An antibody Fv against a bacterial cupin domain

The target is a bacterial cupin type-2 domain-containing protein: MNTHSTIASDHCMIPVIKSPEDYQVFRITPQDTNRLAIVFDTSMADDSLTVCVEIFDPGGSTPTHRHNFALEMFFILKGEGLAVCDGKDIPLHPGDSLLVRPTGIHEIRNIGKSRLYAICFMVPNEDFSELICNGVRETLDEEDLQVLRGFKY

The starting Fv, numbered sequentially along each chain: VH: QVQLPESGPRLVKPSETLSLTCSVSGESISRKGALWTWIRQHPGKGLEWIGNILKRERTQYSPSLKTRLTISIDTSKNQFYLRLNSATAADTAVYYCARKKRVISSYYVMYLIMDVWGQGTTVTVSS VL: DIVMTQSPLSLPVTPGEPASISCRSSQSLLLYDGYNLVDWYLQKPGQSPQLLIYLASNRFSGVPDRFSGSGSGTYFTLKISRVEAEDVGVYYCMQALRIPPTFGQGTKVEIK

Structure prediction before any mutation:
Amino acid sequence: MNTHSTIASDHCMIPVIKSPEDYQVFRITPQDTNRLAIVFDTSMADDSLTVCVEIFDPGGSTPTHRHNFALEMFFILKGEGLAVCDGKDIPLHPGDSLLVRPTGIHEIRNIGKSRLYAICFMVPNEDFSELICNGVRETLDEEDLQVLRGFKY
Amino acid sequence: QVQLPESGPRLVKPSETLSLTCSVSGESISRKGALWTWIRQHPGKGLEWIGNILKRERTQYSPSLKTRLTISIDTSKNQFYLRLNSATAADTAVYYCARKKRVISSYYVMYLIMDVWGQGTTVTVSS
Amino acid sequence: DIVMTQSPLSLPVTPGEPASISCRSSQSLLLYDGYNLVDWYLQKPGQSPQLLIYLASNRFSGVPDRFSGSGSGTYFTLKISRVEAEDVGVYYCMQALRIPPTFGQGTKVEIK
């Protein structure tokens, strides 16, 4: 299958812009304590990367997990986080960036009283877009939009 | 049915480059969700992972071999390759290629198994 | 690297009787979702390895019901409920949690 056959030249010539109003939002499972708002998925970037905003409920977390071959980066937009990486606790504050290398075991926790917002990059995609999009549909509320629009110029 | 015959010289002189080819038949090497792997087995000993290649030539290498190792892919020939520079007697082994395939995709973590193996090719490093 | 230690290294068996092989890892292989990232392979004489059990307890397609896997964390067991002559060969456990993936030393099963 050729994912580039009809779009490749237009894709390379025209930039893609997404605003918070355009993000599709999901929970990977109904029981998860984080929502993932897709910024860029495979329809725009093939398997090269996925970009999403992860939004953690107070006390919420990712599972402890690792990726087989992807690099994963978290940039903290707002809130108080804790990364547990290979048994080490790493506090996360707004403006911090965390890079997790392939097979690095990690968990991201919201240790604050409010929602934790982080931009997540997965390079390559490693089916992350597909995993997210097969989840339960969610929405952004006004609290989320105030945070995400606060970086608008 | 997917098959992964290995090929290449059976005898390599010390300090020379060990080069092997894995030919993939029965499916495209570019198939989504597939990862291509080299494994070796030393005489009378167990199995050792050498490395993986993903499409677009992203690789993962065994730390012990990384400085001498190159794994590459040619999608037009449906083949992937192993090159191990500066061969020594310790590189004498049966070399296998294998496919890694996803088995669970319904949750946060992708799980991979080596579900198809080649028949193996013996490479001897000797003067 | 995660070290995988198998026991026993040699296992003579009588056909029709059960067999059990253990594998111990130097680190926990358990993830949050309850899966343990250990796979079991059989290498029959003169053949390449073939997958038997994945994620500690799941039989691969075409593997007979007499094979089962169990365990969690750092200790894992492969059981053959009734050994058949075709089950001879070397059994390997492998961890798939971390790079590099690593194999146990192998357990040679043979008819006595």

Every structure and outcome here is predicted, and none rests on a binding measurement.

The first mutant, VL Tyr32→Val, is predicted to bind more weakly than the starting design. This CDR-L1 tyrosine lies against the target's Pro63 and His65, and valine probably lacks the reach and flat surface to replace it. The mutant cannot be placed reliably on the target, so that explanation is tentative.

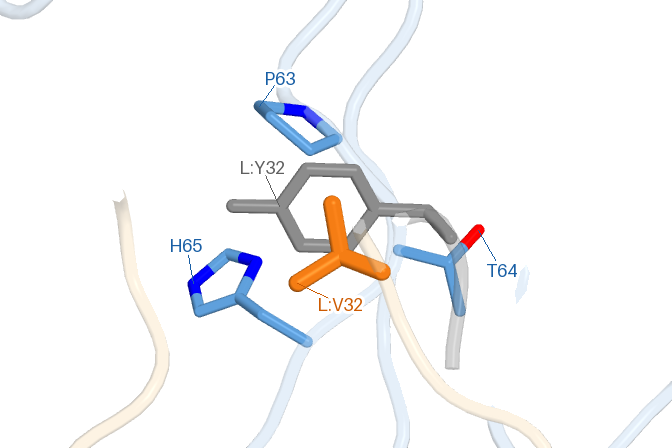
VL Tyr32→Val beside target Pro63, Thr64 and His65, with the old side chain gray, the new one orange and target residues blue. Here and below, any dashes link polar atoms that lie close in one sampled model; the text counts only contacts that most of the models share.

VH Lys32→Thr, in CDR-H1, is expected to reduce affinity. The lysine forms a salt bridge with target Glu130, which a short, neutral threonine cannot do. Losing the charge is a plausible cause, though the mutant's binding geometry is uncertain.

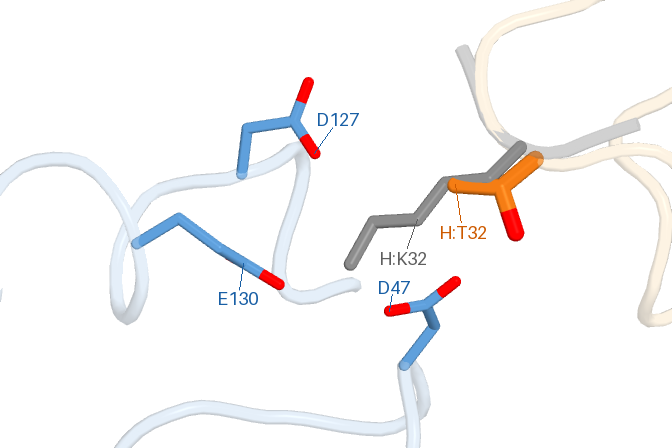
VH Lys32→Thr with target Asp47, Asp127 and Glu130.

With VL Leu37→Asp, the modelled interaction gets stronger. The CDR-L1 leucine only grazes target Arg66, whereas aspartate forms a salt bridge with it, apparently a better use of a position facing a positive charge. Arg66 also gains a backbone hydrogen bond with VH Met110 and contact with VL Leu97. This mutant becomes the running best.

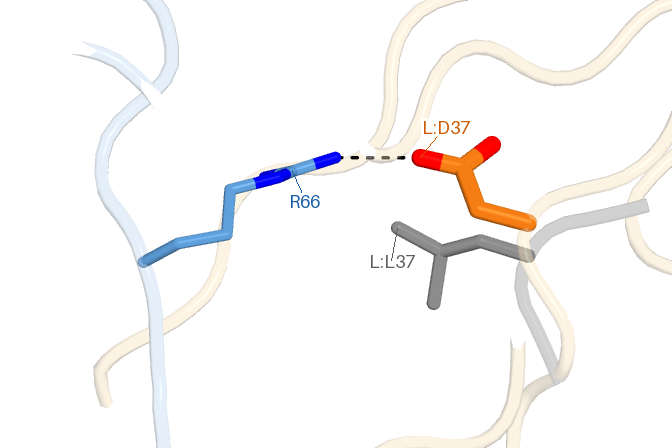
VL Leu37→Asp with target Arg66.

Adding VH Arg58→Thr is expected to enhance affinity, and the change is kept. In CDR-H2, the arginine rests against target Pro124 without a salt bridge. Threonine keeps that contact and also meets Phe69, suggesting that a compact, neutral side chain suits this nonpolar patch.

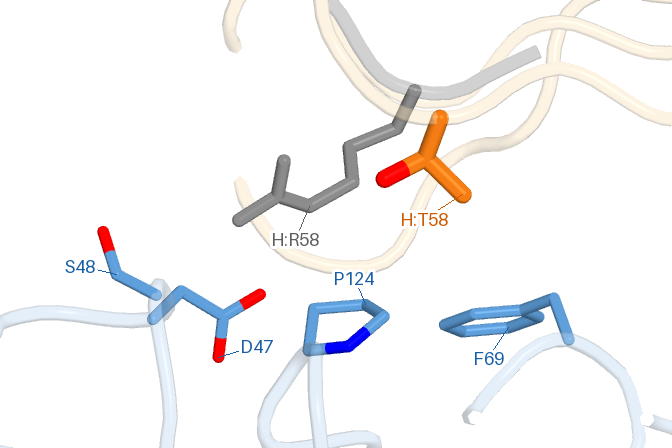
VH Arg58→Thr with target Asp47, Ser48, Phe69 and Pro124.

VH Tyr107→Pro makes the modelled interaction far weaker than in the running best. The tyrosine sits against target Thr29, and no dependable arrangement emerges for the mutant. Proline removes the aromatic ring and restricts the backbone, so it may also distort CDR-H3.

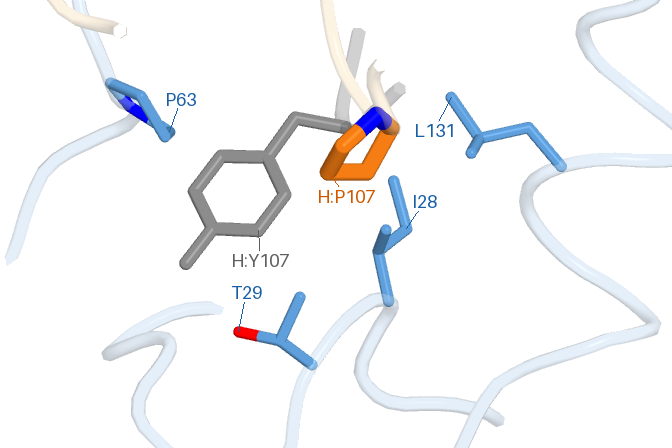
VH Tyr107→Pro with target Ile28, Thr29, Pro63 and Leu131.

Predicted binding is about the same after VL Ala96→Gly, which is not adopted. This CDR-L3 position makes a backbone hydrogen bond with target Arg66 in both versions, so the alanine's methyl group seems dispensable.

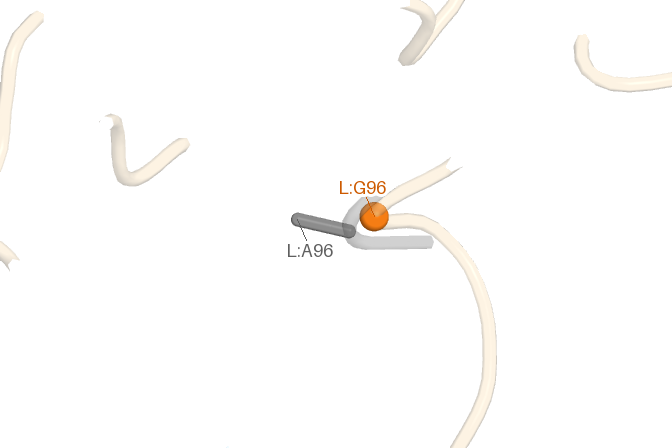
VL Ala96→Gly, with no target residue close enough to be drawn.

The next mutant combines VH Lys55→Arg and VH Gln60→Asn in CDR-H2, and it is predicted to bind more tightly. In the running best, Lys55 only brushes target Asp47, but arginine forms salt bridges with Asp46 and Asp47. Neighbouring VH Arg56 now pairs with the same aspartates and hydrogen-bonds to Ser48. The shorter Asn60 stays against target Phe69 but loses glutamine's hydrogen bond to the Asn68 backbone.

The VH Lys32 bridge to Glu130 and the VH Met110 bond to Arg66 also disappear. Better charge pairing may outweigh these losses, but neither change is tested alone, so neither can take the credit. Both enter the running best.

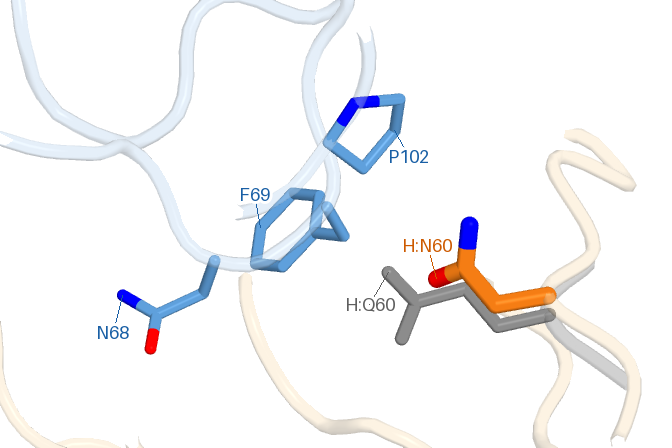
VH Gln60→Asn with target Asn68, Phe69 and Pro102.

VH Leu54→Tyr leaves expected affinity essentially unchanged. The CDR-H2 leucine touches target Phe69, and tyrosine keeps that contact while reaching Pro124 and hydrogen-bonding to Asp47. VH Lys32 regains Glu130, but VH Arg56 loses its bonds to Asp46, Asp47 and Ser48. The gains and losses may cancel, and leucine stays.

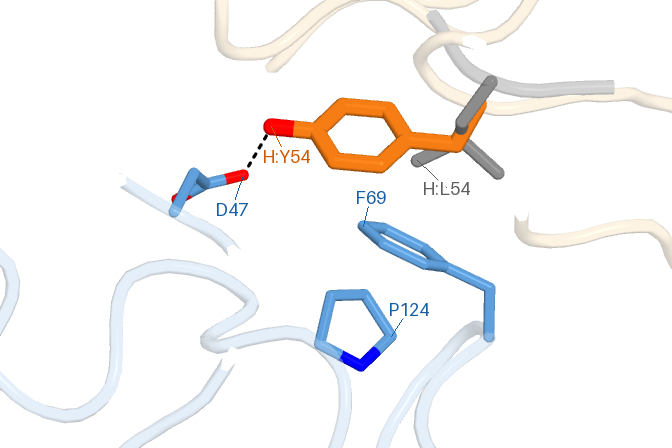
VH Leu54→Tyr with target Asp47, Phe69 and Pro124.

Together, VH Tyr111→Trp and VL Asp37→Arg are predicted to bind much more weakly. Both positions face target Arg66, which the CDR-H3 tyrosine touches lightly and the aspartate holds in a salt bridge. The new arginine could repel it and the larger tryptophan could crowd it. With no trustworthy model of this complex, and both changes made at once, the cause remains open.

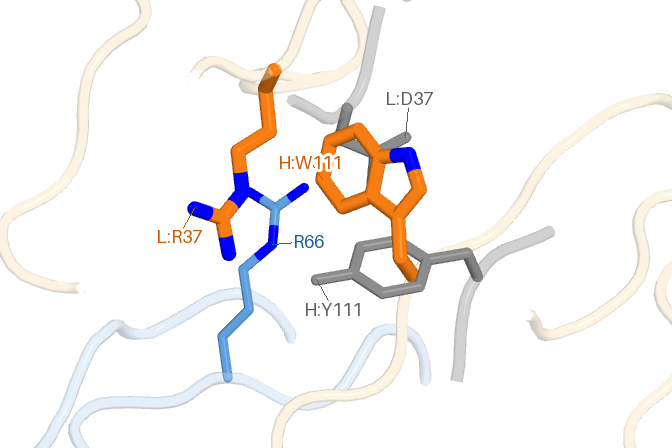
VL Asp37→Arg and VH Tyr111→Trp with target Arg66.

The modelled interaction holds about steady with VH Arg56→Thr, and the running best stands. Threonine simply rests against target Asp47, giving up arginine's bonds to Asp46, Asp47 and Ser48. VH Arg55 also loses its bridge to Asp47, while VL Tyr32 picks up Thr64. The contacts do not explain why so much can go at so little cost, a warning against assuming that every modelled salt bridge matters.

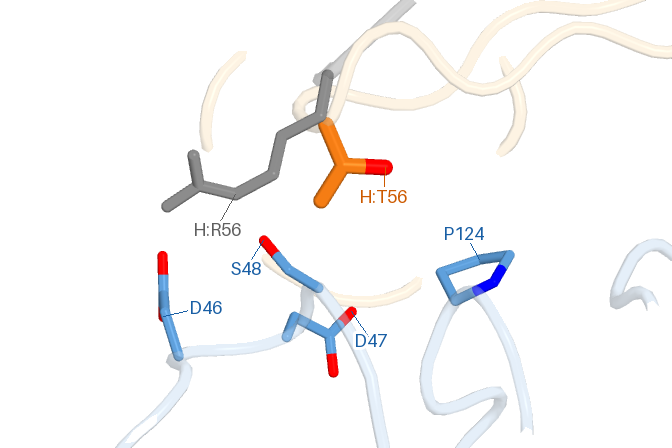
VH Arg56→Thr with target Asp46, Asp47, Ser48 and Pro124.

VL Ala96→Tyr is expected to reduce affinity sharply. The backbone hydrogen bond with target Arg66 survives, and the small shifts elsewhere do not account for the drop. Since glycine and alanine both work here, there may simply be too little room for a ring.

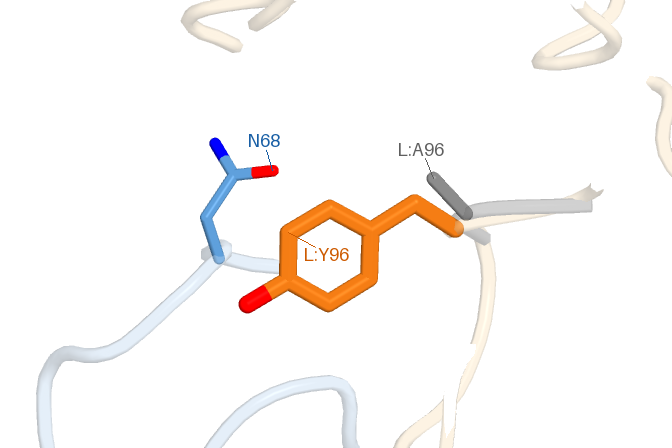
VL Ala96→Tyr with target Asn68.

A mutant carrying VL Arg98→Val is predicted to bind more weakly. In CDR-L3, arginine lies along target Thr103 and Ile105 and forms a salt bridge with Asp86. Valine keeps the packing but loses the bridge, which points to a role for the charge. Contacts also shift in VH, where Met110 and Leu112 leave target Phe69, so the effect may not be purely local.

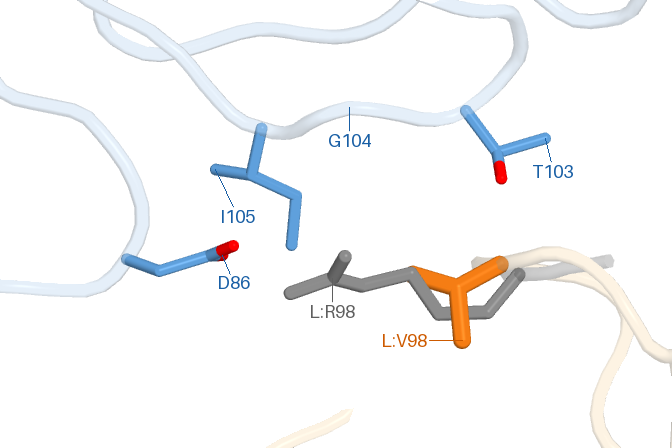
VL Arg98→Val with target Asp86, Thr103, Gly104 and Ile105.

After VL Asp37→Ser, the modelled interaction gets weaker. The salt bridge with target Arg66 gives way to a glancing contact. Neither nonpolar leucine nor small, polar serine matches aspartate here, which suggests that the negative charge is what counts.

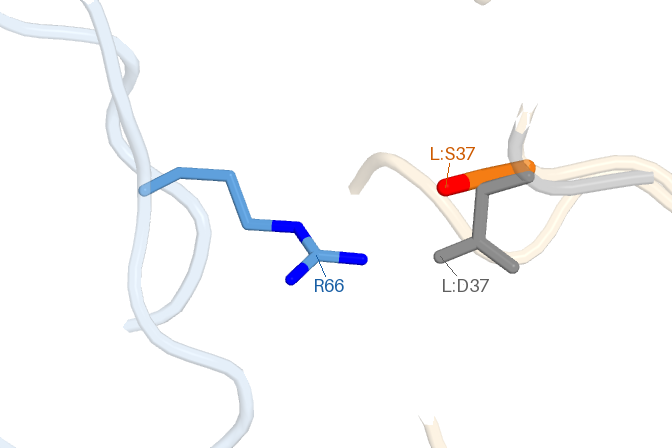
VL Asp37→Ser with target Arg66.

VH Tyr108→Leu is expected to reduce affinity by a large margin. This CDR-H3 tyrosine nestles among target Ile28, Thr62, Pro63 and His65 and hydrogen-bonds to Asn34. Leucine retains only His65, and VH Arg55 and Arg56 lose their bridges to Asp47. The site probably needs a broad ring, perhaps with its hydroxyl too.

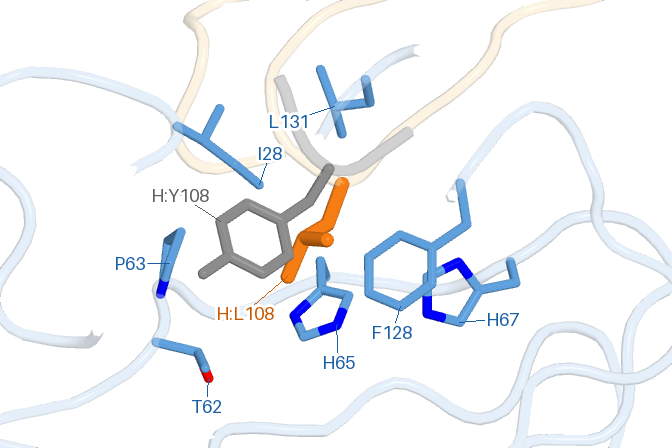
VH Tyr108→Leu with target Ile28, Thr62, Pro63, His65, His67, Phe128 and Leu131.

VL Arg98→Ser is predicted to bind more weakly than the running best. Serine loses both the bridge to target Asp86 and the contact with Ile105, and it scarcely reaches Thr103. Valine preserves the packing and also falls short, so the missing salt bridge is the likeliest shared cause.

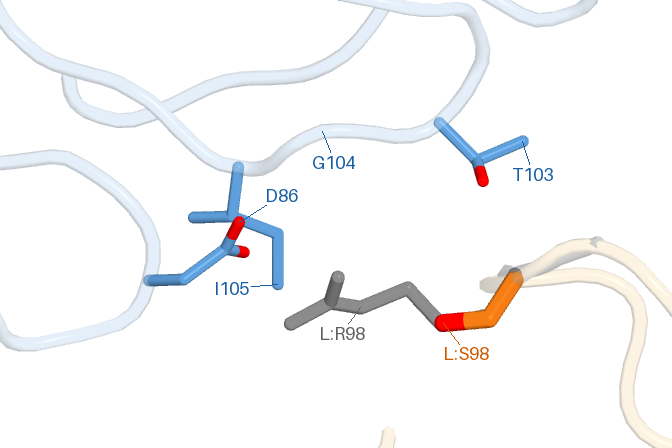
VL Arg98→Ser with target Asp86, Thr103, Gly104 and Ile105.

The overall best design carries VL Leu37→Asp, VH Arg58→Thr, VH Lys55→Arg and VH Gln60→Asn. It is predicted to bind far more tightly than the start, although confidence in its modelled interface is only moderate.

Its sequence is: VH: QVQLPESGPRLVKPSETLSLTCSVSGESISRKGALWTWIRQHPGKGLEWIGNILRRETTNYSPSLKTRLTISIDTSKNQFYLRLNSATAADTAVYYCARKKRVISSYYVMYLIMDVWGQGTTVTVSS VL: DIVMTQSPLSLPVTPGEPASISCRSSQSLLLYDGYNDVDWYLQKPGQSPQLLIYLASNRFSGVPDRFSGSGSGTYFTLKISRVEAEDVGVYYCMQALRIPPTFGQGTKVEIK

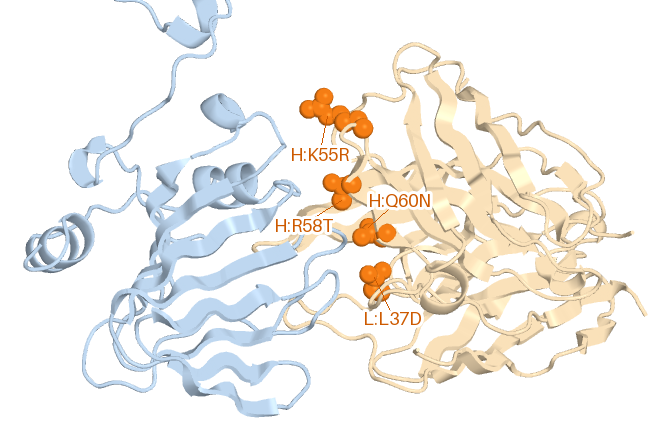
The final complex, with the target pale blue, the binder pale orange and the side chains that differ from the start shown as orange spheres.

Against this target, the predictions favor complementary charges: aspartate at VL 37 for target Arg66, arginine at VL 98 for Asp86, and lysine at VH 32 near the acidic surface. Arginine at VH 55, facing Asp46 and Asp47, is favored in combination with asparagine at VH 60, while VH Arg56 appears replaceable.

They also favor tyrosines at VH 107, VH 108 and VL 32, covering the target around Ile28, Thr29, Pro63 and His65. Target Phe69 is met by VH Leu35, Leu54, Met110 and Leu112, and a compact threonine at VH 58 suits neighbouring Pro124. VL 96, which binds through its backbone, is best kept small. The changes to avoid are bulk at VL 96, proline at VH 107, smaller aliphatic replacements for the contacting tyrosines, and loss of the charges facing Arg66 and Asp86.